# Side-chain replacements in a nanobody against an actinomycete transcriptional regulator

A surface that mixes exposed hydrocarbon with charged groups poses a chemical problem: a binder must cover the nonpolar parts without crowding them or stranding charges away from water. The surface here belonged to a transcriptional regulatory family protein from Actinomycetes, possibly a single domain of it, and the binder was a nanobody (VHH). All structures and effects of sequence changes were inferred by computation, not measured.

Target: MIRDGREVHLTPTEWSMLAVLVRNRGKLVGQKELLHEVWGPAYSSETHYLRVYLAQLRRKLEIDPAHPKHLLTEAGMGYRFQE

Starting nanobody: QVQLVESGGGLVQAGGSLRLSCAASGRTSSIFAMGWFRQAPGKEREIVGAIIWSIGVAYYADSVRGRVTISRDYAQNTVYLQMNSLKPEDTAVYYCAADTGKYNYPGLEPEAFDYWGQGTQVTVSS

Predicted complex (target, then binder):
């Protein structure tokens, strides 16, 4: 699974993004929905936040961040956590 | 319905260590995340840390980072809080909490957790 056996320190924002994706595992979470859930309803167009934090999560949690197996991008649509 | 029972609290000298346990029973398959919170006299209940149950990934509050570790025994539905280098400021009632997905979004605030244990007292003497 994701870097099992290593201590990983998450910020509150990283936790929130990860938790939303894991709660919806196997399902696409749209960019707007994810922005709203993590940063609040005033955030609807700041999609670069999602890219920055996903990269941070991949670095911390994926065995190979360049070829993620769990924290997936669905181009133009959103993000998905795969088992 | 989930029931949570904390244990392991007590009196410890500054610099010491203590391990808290929280055993979950009932509809434990619904647990998404477990959290440890604490409340000192006259203060608001605050998060110590939380763990996403299925993947074992934990968050730690800055005030305790580097001094605590949350772990889980998935088979026994038990979460642990290992506390090291304890300070008098860590004196509080420690609560175990569970997020079973009742609310729309997970979070680190007490309101994100729908089941709570009774609490266990930790007292750190100087």
């Amino acid at each position: 699974m994701i870097r099992d056996g290593r201590e990983v320190h998450l910020t509150p924002t990283e936790w929130s993004m990860l938790a939303v994706l894991v709660r919806n595992r196997g399902k696409l979470v749209g960019q707007k929905e994810l922005l709203h859930e993590v940063w609040g309803p005033a955030y609807s167009s700041e999609t670069h936040y999602l890219r920055v934090y996903l990269a941070q999560l991949r670095r911390k949690l994926e065995i190979d961040p360049a070829h993620p197996k769990h924290l997936l991008t669905e181009a133009g649509m959103g993000y998905r956590f795969q088992e | 319905q989930v029931q949570l029972v904390e244990s392991g609290g007590g009196l410890v000298q500054a610099g010491g260590s203590l391990r808290l346990s929280c055993a979950a029973s009932g509809r434990t398959s619904s647990i998404f995340a477990m959290g440890w919170f604490r409340q000192a006299p006259g203060k608001e209940r605050e998060i110590v840390g939380a763990i996403i149950w299925s993947i074992g990934v934990a968050y730690y509050a800055d005030s305790v980072r580097g001094r605590v570790t949350i772990s889980r025994d998935y088979a026994q539905n038990t979460v642990y809080l290992q506390m090291n280098s304890l300070k008098p400021e860590d004196t509080a009632v420690y609560y175990c909490a569970a997020d079973t997905g009742k609310y729309n979004y997970p979070g680190l605030e007490p309101e994100a957790f729908d089941y709570w244990g009774q609490g266990t007292q930790v007292t750190v003497s100087s």

Residues are numbered sequentially along each chain, not by an antibody scheme. Each round altered the baseline, the best design up to that point.

## 1. I55->F

The binder's I55, in CDR2, lay against the target's L18 and F81. The variant was a much poorer predicted binder and was dropped. F55 kept both partners, but the binder's I52 lost target A19 and its V57 lost L18, while new contacts formed elsewhere. The ring may have shifted the loop in this setting.

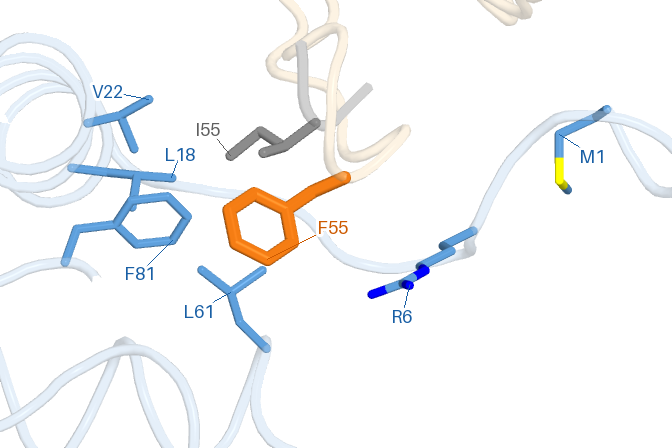
I55->F near target L18, V22, L61 and F81, with the old side chain gray, the new one orange and target residues blue. These views use one predicted model apiece and draw its polar contacts as dashes; the text follows the consensus of the predictions, so the two can differ.

## 2. F32->H

F32, in CDR1, touched the target's helical A19, V22 and R23. The replacement was predicted to be helpful and entered the baseline. H32 kept only R23, while the binder's I52 and I55 reached V22 and its A33 reached W15. Despite a lost hydrogen bond from binder Y103 to R23, the smaller, more polar ring may have let CDR2 settle closer.

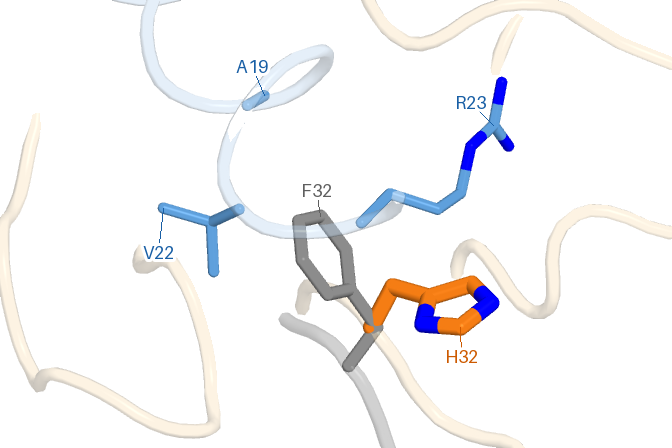
F32->H beside target A19, V22 and R23.

## 3. Y59->W + L108->M

Y59 in CDR2 covered the target's T11, P12 and W15, and L108 in CDR3 shared P12 and W15. Together the replacements were expected to hurt badly and were discarded. M108 kept its partners, but W59 traded T11 and P12 for L10, and binder A33 lost W15. The larger ring may have fitted poorly, though neither replacement was tested alone.

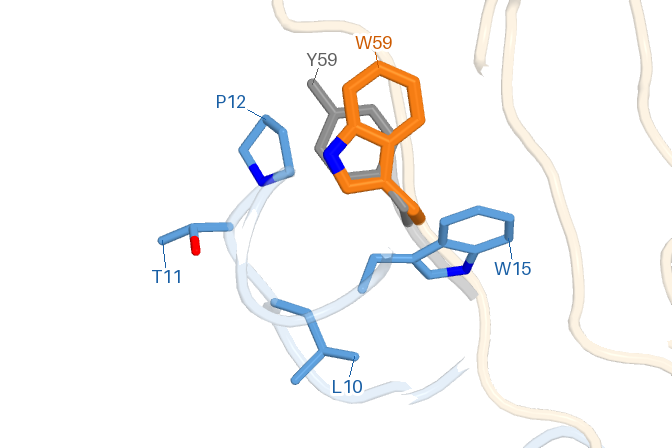
Y59->W beside target L10, T11, P12 and W15.

## 4. I55->F

With H32 present, I55 contacted the target's L18, V22 and F81. Phenylalanine again gave a far poorer predicted binder, so isoleucine stayed. F55 gained L61 but gave up V22, and binder V57 again lost L18, suggesting that the loop as it stood could not seat the ring well.

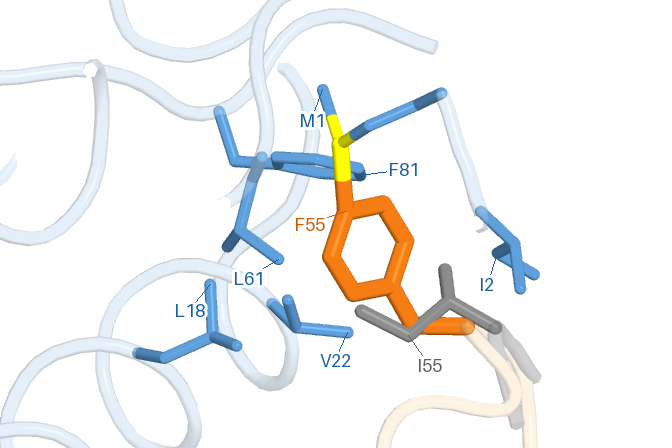
I55->F among target L18, V22, L61 and F81.

## 5. A50->L + V57->A

In CDR2, A50 rested on the target's W15, and V57 on L10, L18 and L61. This variant was expected to be a much weaker binder and was set aside. L50 still met W15, but A57 reached only L10, and new backbone hydrogen bonds from binder A58 to target V8 and L10 did not compensate. Crowding at 50, lost nonpolar cover at 57, or both could have been responsible.

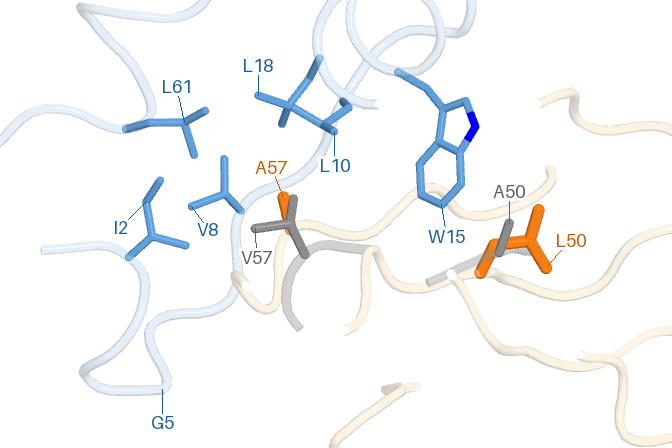
A50->L + V57->A with target L10, W15, L18 and L61.

## 6. G56->D + G107->A

G56 in CDR2 formed a backbone hydrogen bond with the target's G5, while G107 in CDR3 only grazed W15 and S16. The pair was predicted to be harmful and was not kept. D56 had no stable target contact, and A107 remained marginal. Glycine permits backbone shapes that other residues resist, which may have mattered in either loop.

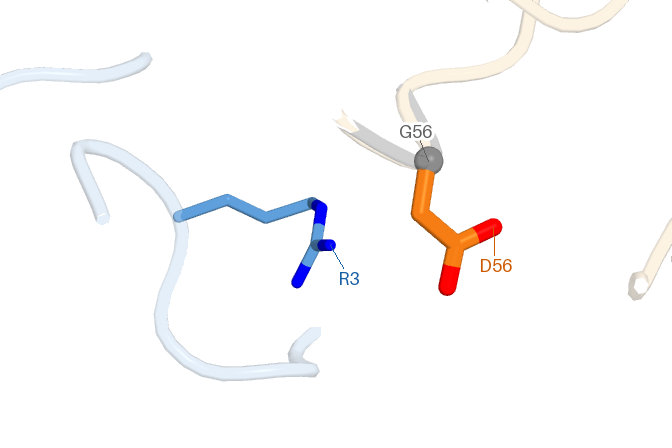
G56->D near target R3.

## 7. I52->V

I52 in CDR2 spanned the target's W15, L18, A19 and V22. Shortening it made a poorer predicted binder, and isoleucine was retained. V52 held W15 and V22 but missed L18 and A19, so the extra carbon probably filled space along this helix face.

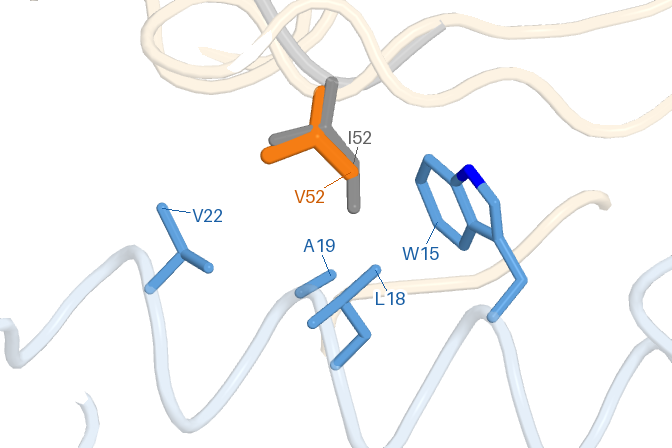
I52->V against target W15, L18, A19 and V22.

## 8. S54->F + Y105->R

S54 in CDR2 brushed the target's V22 and R25, and Y105 in CDR3 lay against H36 and E37. The combination was expected to be a stronger binder and became the baseline. F54 rested against V22, R25 and E83, while R105 touched E37 and hydrogen-bonded to the backbone of E37 and V38. Added buried surface and an arginine suited to the carbonyls at a helix end were both plausible causes, and the round did not separate them.

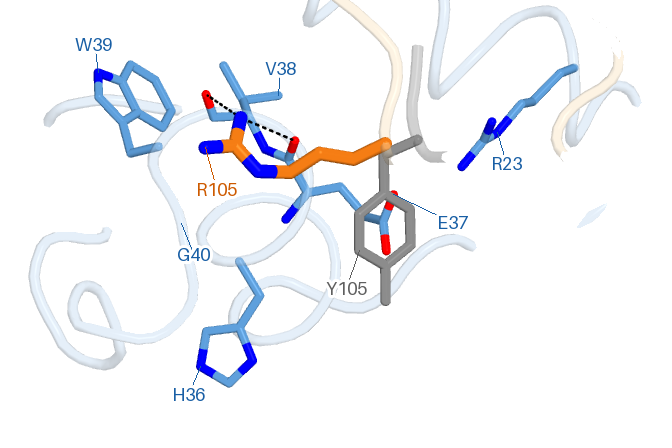
Y105->R beside target H36, E37 and V38.

## 9. P106->N

P106 in CDR3 sat on the target's A19, V20 and R23. The replacement was predicted to be harmless but no real gain, so proline stayed. N106 hydrogen-bonded to the backbone of target E37, while binder R105 no longer leaned on that residue. The polar contact may have roughly offset the lost nonpolar ones.

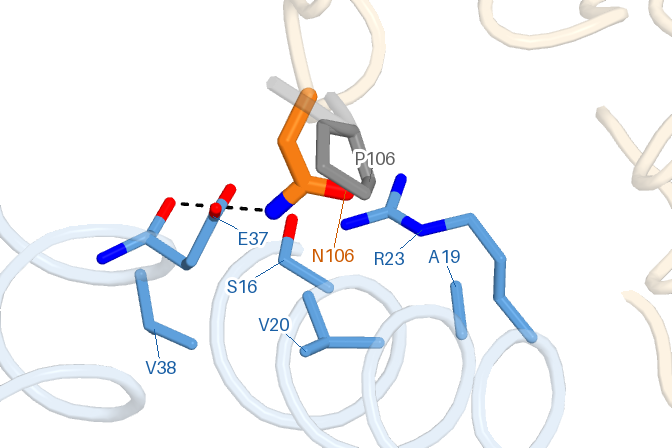
P106->N near target A19, V20, R23 and E37.

## 10. I52->L + I55->D

I52 and I55 together covered the target's W15, L18, A19, V22 and F81. Replacing both was predicted to be severely harmful, and the baseline stood. The variant could not be placed reliably on the target. Burying a carboxylate among nonpolar residues was a likely cost, although leucine's different branching may have contributed.

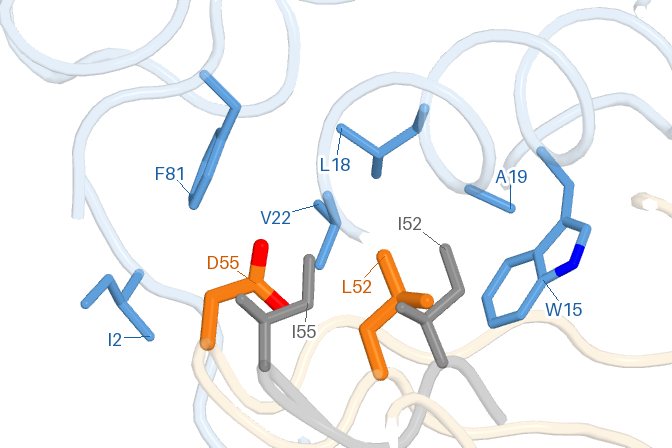
I52->L + I55->D with target W15, L18, A19, V22 and F81.

## 11. H32->W

H32 touched only the target's R23. Tryptophan was expected to hurt greatly and was rejected. W32 added A19, but binder I52 lost that residue and F54 lost V22 and E83. Like the original phenylalanine, the bulky ring seemed to compete with CDR2 for the helix.

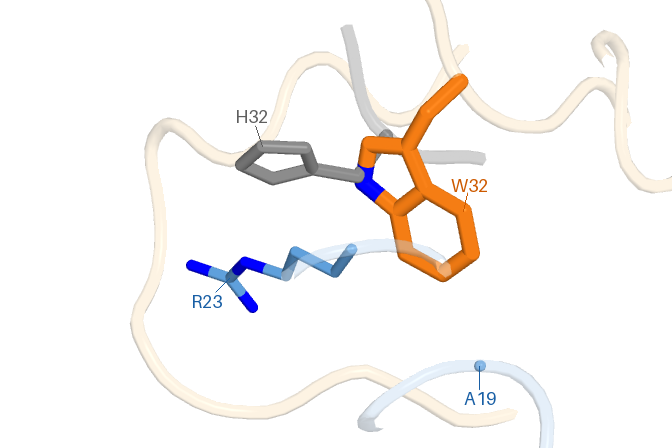
H32->W beside target A19 and R23.

## 12. A50->I

The methyl group of A50 met the target's W15. With isoleucine there, the nanobody was a far poorer predicted binder, and alanine remained. The contacts were unchanged and did not explain the loss, though a branched side chain may have been cramped against the indole.

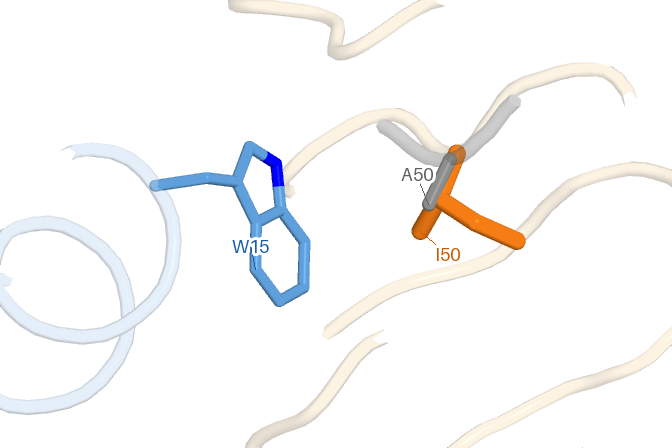
A50->I against target W15.

## 13. I51->M + A58->G

Both CDR2 residues were peripheral: I51 skimmed the target's W15, and A58 skimmed V8, L10 and W15. The variant was expected to be a weaker binder and was not adopted. M51 stayed marginal, G58 lost W15, and binder D99 gained a salt bridge to R23. These changes hardly explained the result; a less well-supported loop was one possibility.

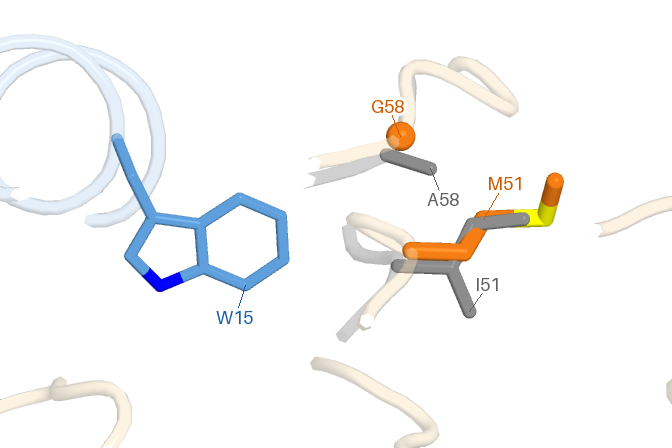
I51->M + A58->G near target W15.

## 14. H32->D

The baseline's H32 leaned on the target's R23. Aspartate was expected neither to help nor to hurt, and histidine was kept. D32 and the binder's D99 both formed salt bridges with R23. Exposed ion pairs often barely repay the water they displace, and modest size may have mattered more here than charge.

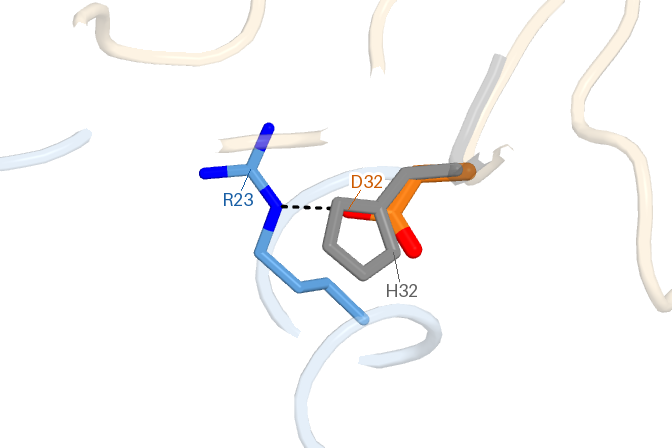
H32->D beside target R23.

## 15. A50->Y

A50 still faced the target's W15. Tyrosine was predicted to be very harmful and was discarded. No dependable binding arrangement emerged. Together with the leucine and isoleucine variants, this suggested room for little more than a methyl group.

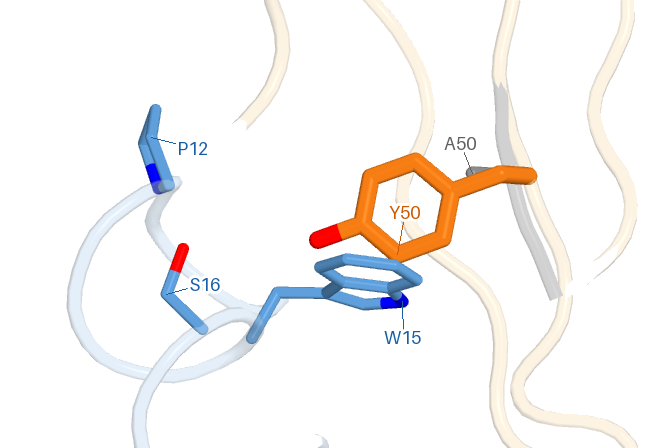
A50->Y, laid onto the earlier design's pose, near target P12, W15 and S16.

## 16. I55->F

I55, now next to F54, contacted the target's L18, V22 and F81. This time phenylalanine made a better predicted binder and was carried forward. F55 kept those partners and added L61, H70 and L71. The binder's F54 moved from V22 and R25 to H70 and F81, and its V57 exchanged L18 for M1. Only S54->F + Y105->R distinguished this round from round 4, so the neighboring F54 plausibly helped the loop seat the ring.

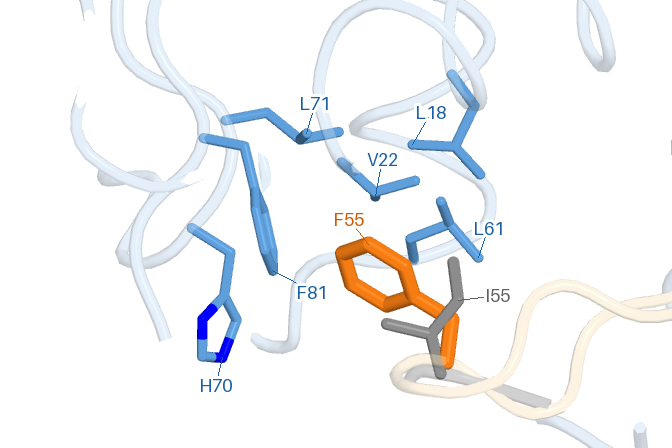
I55->F, with the old binder laid onto the new pose, among target L18, V22, L61, H70, L71 and F81.

## The final design and what the target wants

The best design carried F32->H + S54->F + I55->F + Y105->R. It was a far better predicted binder than the start, with a confidently modelled interface.

Final nanobody: QVQLVESGGGLVQAGGSLRLSCAASGRTSSIHAMGWFRQAPGKEREIVGAIIWFFGVAYYADSVRGRVTISRDYAQNTVYLQMNSLKPEDTAVYYCAADTGKYNRPGLEPEAFDYWGQGTQVTVSS

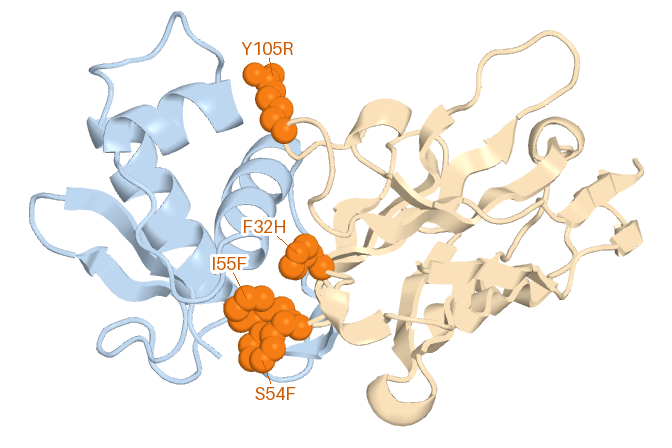
The final complex, with the target pale blue, the binder pale orange and side chains that differ from the start as orange spheres.

The predictions favored a closely fitted, nonpolar CDR2. The binder needed alanine at 50 against target W15, and isoleucine at 52 along W15, L18, A19 and V22. Phenylalanine at 55 suited the patch around target L18, L61, L71 and F81, but only once F54 and R105 were present. The binder's V57, Y59 and L108 covered the target's L10, P12 and W15, and were best left alone on the evidence of paired replacements.

Near target R23, the predictions favored a modest polar residue at binder position 32, histidine or aspartate, while 106 accepted proline or asparagine. They disfavored bulk at 32 or 50, a shorter side chain at 52, and the paired variants that put a charge at 55 or removed the glycines at 56 and 107.